# Fitting a minibinder to a cyanobacterial transferase

A tryptophan, its broad ring offered from a β-strand, marks this site on a 4'-phosphopantetheinyl transferase domain-containing protein from Cyanobacteriota. The binder is a 66-residue helical miniprotein. All structures and binding effects described here come from computation, not measurement.

Target: MTDKSWKFYNPTSDRTLTLVEVDSLPAIDEERYFTLAERNSFERGERRLQHLGGRLAAKQSILSYMPELSHQDVEIRRLPCGAPAVAFSPRGQITAADVGFGEWLLSISHTSRYAAAWAIGKHN

Starting binder: MSLEERIRRFYREFIESLPGFEADEDEFEAFLSSIASIEDKQEPRRRFLGFLLRKLEEYEREMARQ

In silico complex, binder last:
């Protein structure tokens, strides 16, 4: 069942930077908030929740630009170099094009208590 | 807007969002100096997020003491 207890914050007014509380994540409904590809890529071990939190923070930051989209429309991937990147569903691609974003810069960091992401949409 | 200008703006908004936060301006300027020579576009942003997270955790420990 959906768990609404997970928590995030946007410390800046434009909401491009998101903080997620890692200890709010253990009961998160992963099927609701992550794509199948993301769930298949999740790491195991002590840092699993931090990594889920990083992706979730990244999705929140990107959704702040396009609030009509859902978490399923925004997929966080890793480039071959290890850096995070965003991929959109077909609906997300159309929406991003409509608002004029062609590229995204995405950064993620975490501690044991928080995960953070910063997403910058770049116009064409 | 340059990355440095964005970081300064976000840092200011961050400290304004924390009641009673005691900003250390020398520490912040040292942080900015530490990333100035990094050529990668993503690494300075990642380090800034780490810096903010450390400040947030320090702030929360201080608030819990009171």
């Amino acid at each position: 069942m959906t768990d609404k207890s997970w928590k995030f914050y946007n410390p800046t007014s434009d909401r491009t930077l998101t903080l997620v509380e890692v200890d709010s994540l253990p009961a998160i409904d992963e099927e609701r908030y992550f794509t199948l590809a993301e769930r298949n890529s999740f790491e195991r071990g002590e840092r699993r929740l931090q990594h889920l939190g990083g992706r979730l923070a990244a999705k929140q930051s990107i959704l702040s630009y396009m609030p009509e989209l859902s978490h399923q429309d925004v997929e966080i991937r890793r480039l071959p170099c290890g850096a995070p990147a965003v991929a959109f569903s077909p609906r997300g691609q159309i929406t991003a094009a409509d608002v004029g974003f062609g590229e995204w810069l995405l950064s993620i960091s975490h501690t044991s208590r928080y995960a953070a992401a910063w997403a910058i949409g770049k116009h064409n | 807007m340059s990355l440095e200008e964005r970081i300064r703006r976000f840092y200011r908004e961050f400290i304004e969002s924390l009641p009673g936060f005691e900003a250390d301006e020398d520490e912040f300027e040292a942080f900015l100096s530490s990333i100035a020579s990094i050529e990668d576009k993503q690494e300075p942003r990642r380090r800034f997020l780490g810096f903010l997270l450390r400040k947030l955790e320090e702030y929360e420990r201080e608030m819990a003491r009171q």

Each candidate makes one or more swaps in the running best, initially the starting binder, and is compared with it.

## 1. Leu3 to Gln

Leu3, in the binder's first helix, grazes target Trp118. Is Leu3 to Gln worth making?

Probably not; binding is predicted to fall. Gln3 finds no steady partner, suggesting that even a light hydrophobic touch on the ring helps. The swap is dropped.

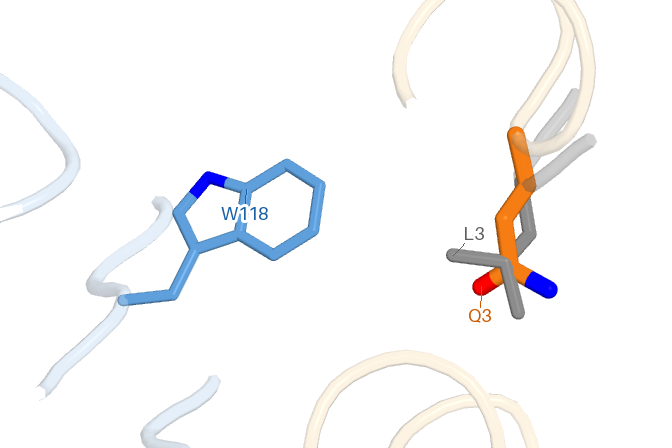
Leu3 to Gln beside target Trp118, with the old side chain gray, the new one orange and target residues blue. Each close-up shows one of several predicted models, with close polar atoms joined by dashes; some don't hold up in repeat predictions, and the text doesn't count them.

## 2. Glu13 to Lys, Leu49 to Ile

Binder Glu13 rests on target Thr12 and hydrogen-bonds to the Ser13 backbone. Leu49, in the binder's third helix, lies against target Leu17, Ser107 to Ser109 and Ala116 to Trp118. How do these swaps affect complex formation?

It is predicted to be about unchanged, so the running best stays. Lys13 loses the hydrogen bond, while Ile49 keeps leucine's partners. Binder Arg6 gains a salt bridge to target Asp14, but binder Phe10 leaves Trp118. Gains and losses may cancel.

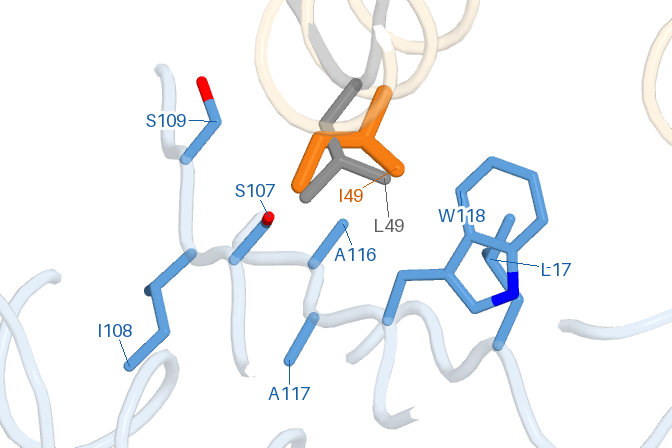
Leu49 to Ile among target Leu17, Ser107 to Ser109 and Ala116 to Trp118.

## 3. Glu13 to Leu, Gly50 to Tyr, Glu60 to Arg

Glu13 meets the target's Thr12 and Ser13, and Gly50 skims its Ser109. Binder Glu60 forms a salt bridge with target Arg113 and a hydrogen bond with Tyr114. What happens to binding strength?

It is predicted to decrease, and the candidate is discarded. Leu13 loses the hydrogen bond, Tyr50 reaches target Thr111, and Arg60 pairs with target Glu21 instead of Arg113. Binder Leu49 also slips off target Leu17. No single swap can be blamed.

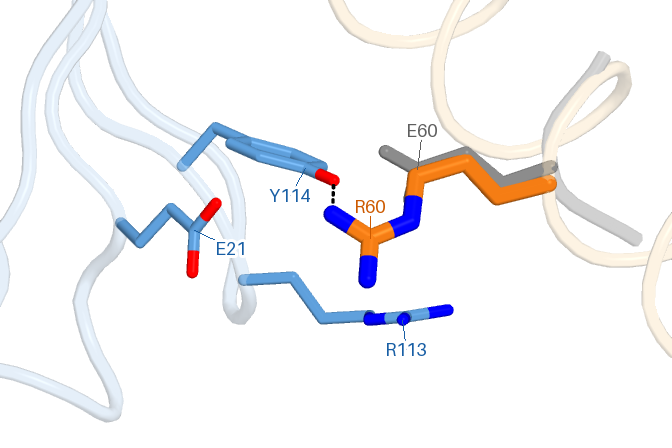
Glu60 to Arg near target Glu21, Arg113 and Tyr114.

## 4. Ser17 to Asn, Leu49 to Asn

Binder Ser17 only brushes target Pro11, whereas Leu49 sits centrally on the target's strands. Which way does affinity move?

Sharply downward, by prediction, and neither swap is kept. The complex cannot be modelled reliably. Burying a polar amide in leucine's largely hydrophobic seat is a plausible cause, though Asn17 may contribute.

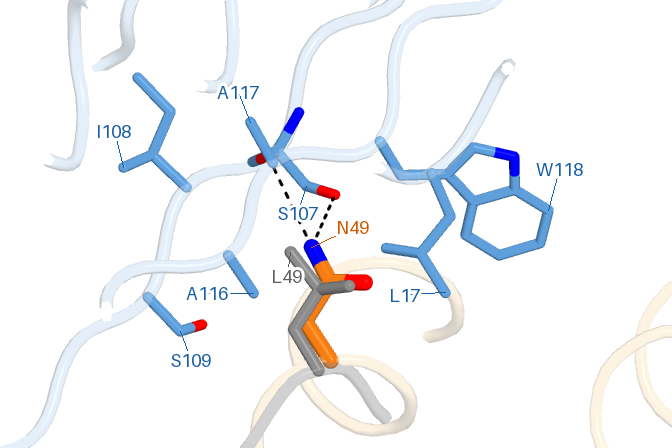
Leu49 to Asn with target Leu17, Ser107 to Ser109 and Ala116 to Trp118.

## 5. Glu13 to Ile

Glu13 lies along the target loop carrying Thr12 and Ser13. Would isoleucine be worthwhile here?

Probably not; weaker binding is expected, so glutamate stays. With no dependable placement of the binder, the reason is uncertain, but a branched, greasy side chain may suit this polar loop poorly.

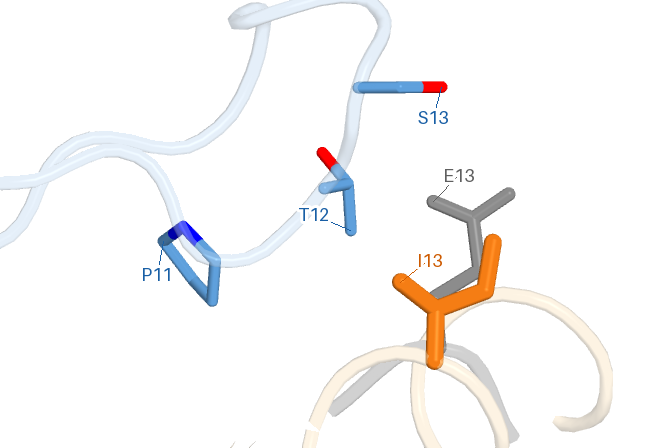
Glu13 to Ile beside target Pro11, Thr12 and Ser13.

## 6. Glu13 to Gln, Arg45 to Tyr, Glu60 to Arg

Glu13 bonds to the target's Ser13 backbone, Arg45 leans on its Trp118, and Glu60 pairs with its Arg113. What is the outlook for the complex?

Its formation is predicted to be disfavoured, and the swaps are set aside. Gln13 preserves the hydrogen bond and Tyr45 adds target Ile120, but Arg60 sits close to the likewise positive Arg113. Repulsion may contribute, although the swaps cannot be separated.

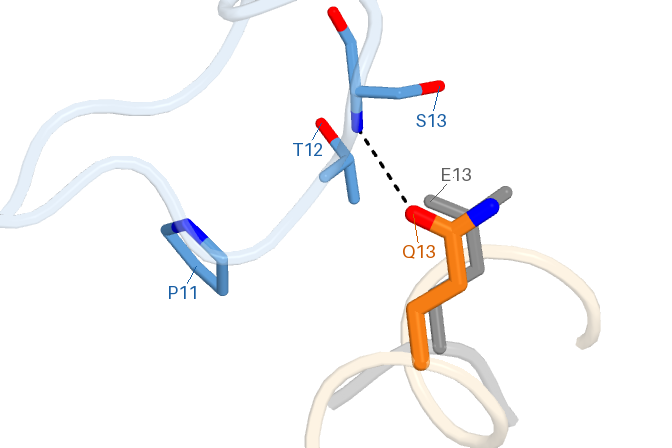
Glu13 to Gln beside target Pro11, Thr12 and Ser13.

## 7. Arg45 to Lys

Arg45, in the binder's third helix, lies against target Trp118. How does lysine affect binding strength?

Predicted strength decreases, so arginine remains. Lys45 touches both Trp118 and Ile120 of the target, so contacts alone do not explain the loss. Its compact charge may be harder to accommodate beside these hydrophobic residues.

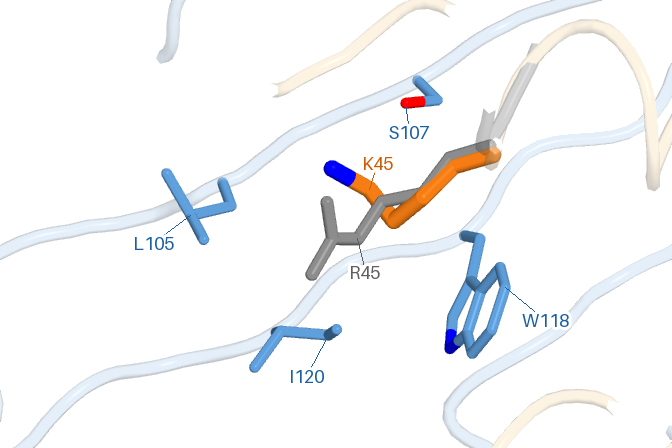
Arg45 to Lys near target Leu105, Ser107, Trp118 and Ile120.

## 8. Ser17 to Leu, Glu60 to Phe

Ser17 lightly touches target Pro11, and Glu60 engages target Arg113 and Tyr114. Where does affinity go?

Steeply downward in the prediction, and the pair is rejected. No trustworthy arrangement emerges. Both swaps put hydrophobic bulk beside target loops, and either could be responsible.

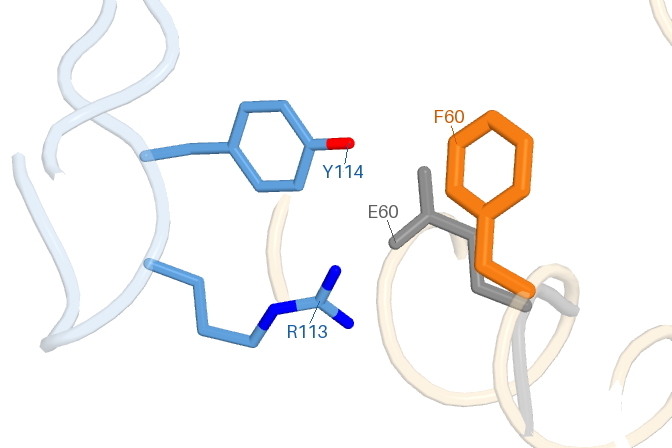
Glu60 to Phe, laid onto the earlier design's pose, near target Arg113 and Tyr114.

## 9. Leu49 to Val

Leu49 spans the target's strands from Leu17 to Ile108. Is valine worth trying?

Probably not; predicted binding falls, and leucine stays. Val49 keeps target Ser109, Ala116 and Trp118 but loses Leu17, Ser107, Ile108 and Ala117. It seems too short, even with binder Arg6 and Arg9 forming new salt bridges to target Asp14.

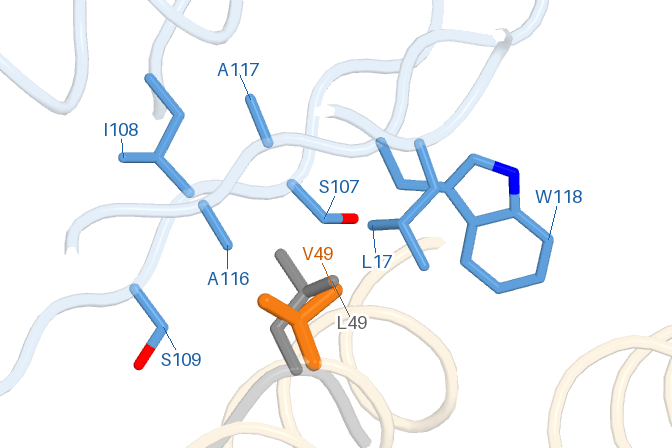
Leu49 to Val among target Leu17, Ser107 to Ser109 and Ala116 to Trp118.

## 10. Leu56 to Gly

Leu56, further along the third helix, rests on target Tyr114. What does glycine do to complex formation?

It is predicted to be disfavoured, so the swap is dropped. Gly56 hardly reaches the ring. Losing that hydrophobic cover probably costs, and glycine may also loosen the helix.

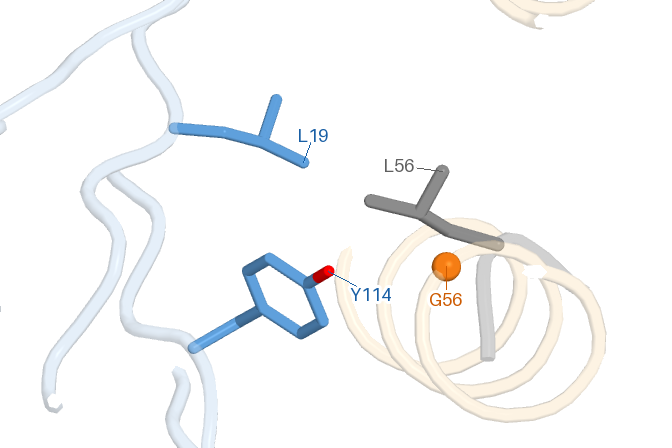
Leu56 to Gly near target Leu19 and Tyr114.

## 11. Phe10 to His

Phe10, in the first helix, contacts target Thr12, Asp14, Leu17 and Trp118. What is histidine's impact on binding strength?

A large increase is predicted, and this candidate becomes the running best. His10 still packs against Thr12, Leu17 and Trp118, and now hydrogen-bonds to target Asp14 and Thr16. Binder Arg9 also gains a salt bridge to Asp14. A ring with polar nitrogens appears well suited to this border between hydrophobic strands and a polar loop.

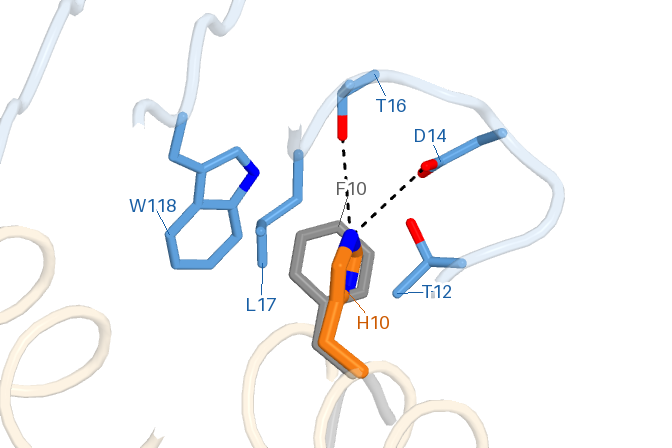
Phe10 to His among target Thr12, Asp14, Thr16, Leu17 and Trp118.

## 12. Leu53 to His, Glu57 to Leu

Binder Leu53 covers target Ser109 to Thr111, Tyr114 and Ala116, while Glu57 hydrogen-bonds to Thr111. In which direction does affinity shift?

Far downward, according to the prediction, so the running best stands. The binder has no convincing docked position. Making a packed position polar while removing a neighbouring hydrogen bond could hurt twice, but neither swap is tested alone.

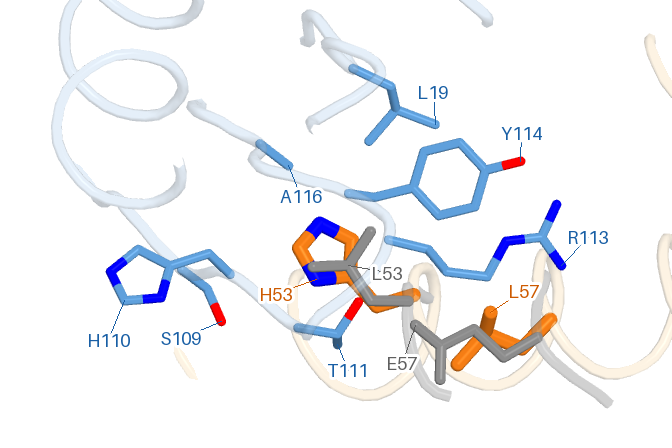
Leu53 to His and Glu57 to Leu near target Ser109 to Thr111, Arg113, Tyr114 and Ala116.

## 13. Leu49 to Ile

Leu49 still lies across the target's strands, including Ile108. With His10 in the binder, is isoleucine alone worthwhile?

Probably not; a large loss of binding is predicted, and leucine is retained. Ile49 loses Ile108, binder His10 loses its bond to target Asp14, and binder Lys41 leaves target Leu105. Branching near the backbone may shift how the binder sits. The same swap looked harmless alongside Lys13 and Phe10, so its cost seems to depend on context.

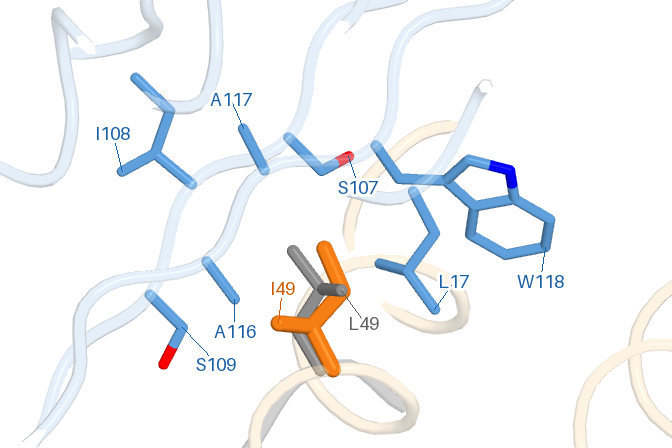
Leu49 to Ile against target Leu17, Ser107 to Ser109 and Ala116 to Trp118.

## 14. Arg45 to Met, Leu53 to Ile, Glu60 to Pro

Arg45 touches the target's Trp118, Leu53 its patch around Tyr114, and Glu60 its Arg113 and Tyr114. How does complex formation respond?

It is predicted to be favoured, and all three swaps enter the running best. Met45 spreads over target Leu105, Ser107, Trp118 and Ile120, a mostly hydrophobic surface that plausibly suits a flexible, uncharged chain. Ile53 adds target Ala115. Pro60 makes no lasting contact, so the salt bridge is evidently dispensable here. The credit belongs to the set.

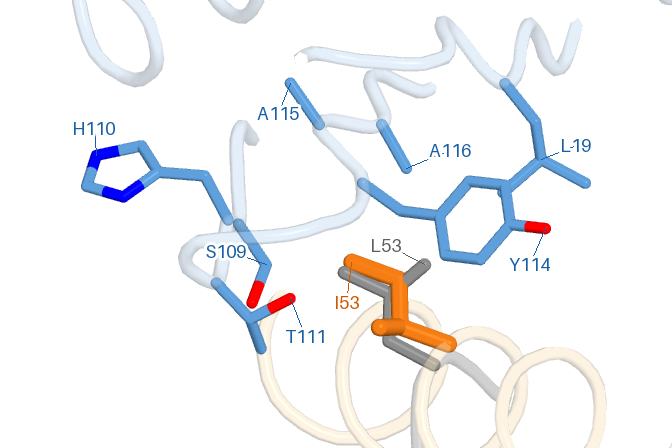
Leu53 to Ile near target Leu19, Ser109 to Thr111 and Tyr114 to Ala116.

## 15. Gly50 to Leu, Glu62 to Gln

Gly50 skims target Ser109, and Glu62 has no steady target partner. What becomes of binding strength?

It is predicted to increase, and both swaps join the running best. Leu50 only grazes target Ser109 and Thr111, and Gln62 stays clear. Binder Arg46 gains a backbone hydrogen bond to Ser109, while Glu57 loses one to target Arg113. The contacts explain little; replacing glycine may steady the helix.

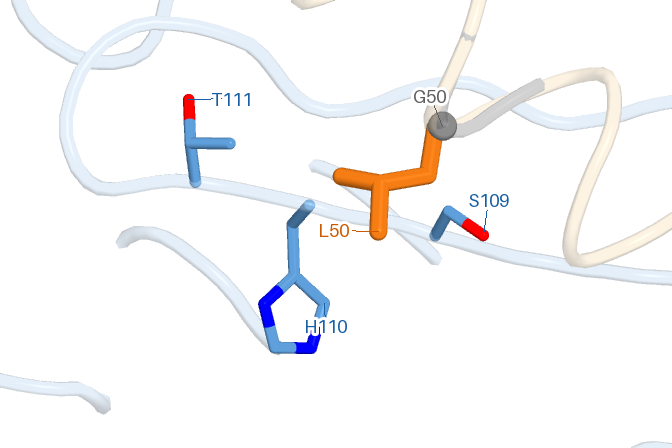
Gly50 to Leu beside target Ser109, His110 and Thr111.

## 16. Leu56 to Tyr

Leu56 now packs against target Tyr9, Leu19 and Tyr114. Which way does tyrosine move affinity?

Nowhere much; predicted affinity stays put, and leucine remains. Tyr56 has the same partners, while binder Ile53 loses target Ala115. Either side chain apparently supplies enough cover.

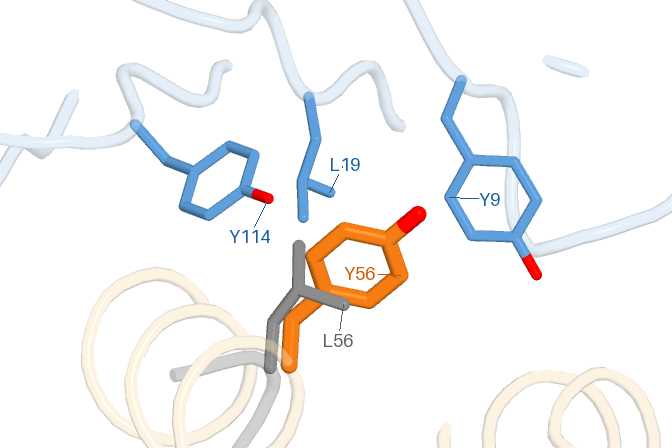
Leu56 to Tyr among target Tyr9, Leu19 and Tyr114.

## What this target wants

The best design is candidate 15, carrying His10, Met45, Leu50, Ile53, Pro60 and Gln62. It is predicted to bind far better than the starting binder, with a confidently modelled interface.

Final binder: MSLEERIRRHYREFIESLPGFEADEDEFEAFLSSIASIEDKQEPMRRFLLFLIRKLEEYPRQMARQ

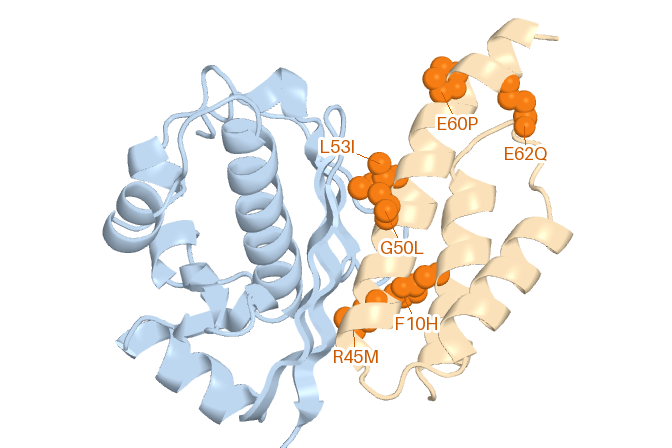
The final complex, with the target pale blue, the binder pale orange and side chains that differ from the start as orange spheres.

The predictions favor hydrophobic cover on the target's strands. Binder Leu3, Ile7, Met45, Phe48 and Leu49 gather around target Trp118, with leucine the preferred shape at 49. Binder Ile53 and a sizeable side chain at 56, leucine or tyrosine, cover target Tyr114.

At the loops, they favor polar partners: binder His10 and Arg9 for target Asp14, Glu13 for target Ser13, and Glu57 for target Thr111. Histidine at 10 is the clearest single predicted gain, whereas the swaps at 45, 50, 53, 60 and 62 are supported only in combination.

They argue against glutamine at binder position 3, isoleucine at 13, lysine at 45, valine or isoleucine at 49, and glycine at 56. On the weaker evidence of combined swaps, they also discourage larger residues at 17, polar ones at 49 or 53, and arginine or phenylalanine at 60.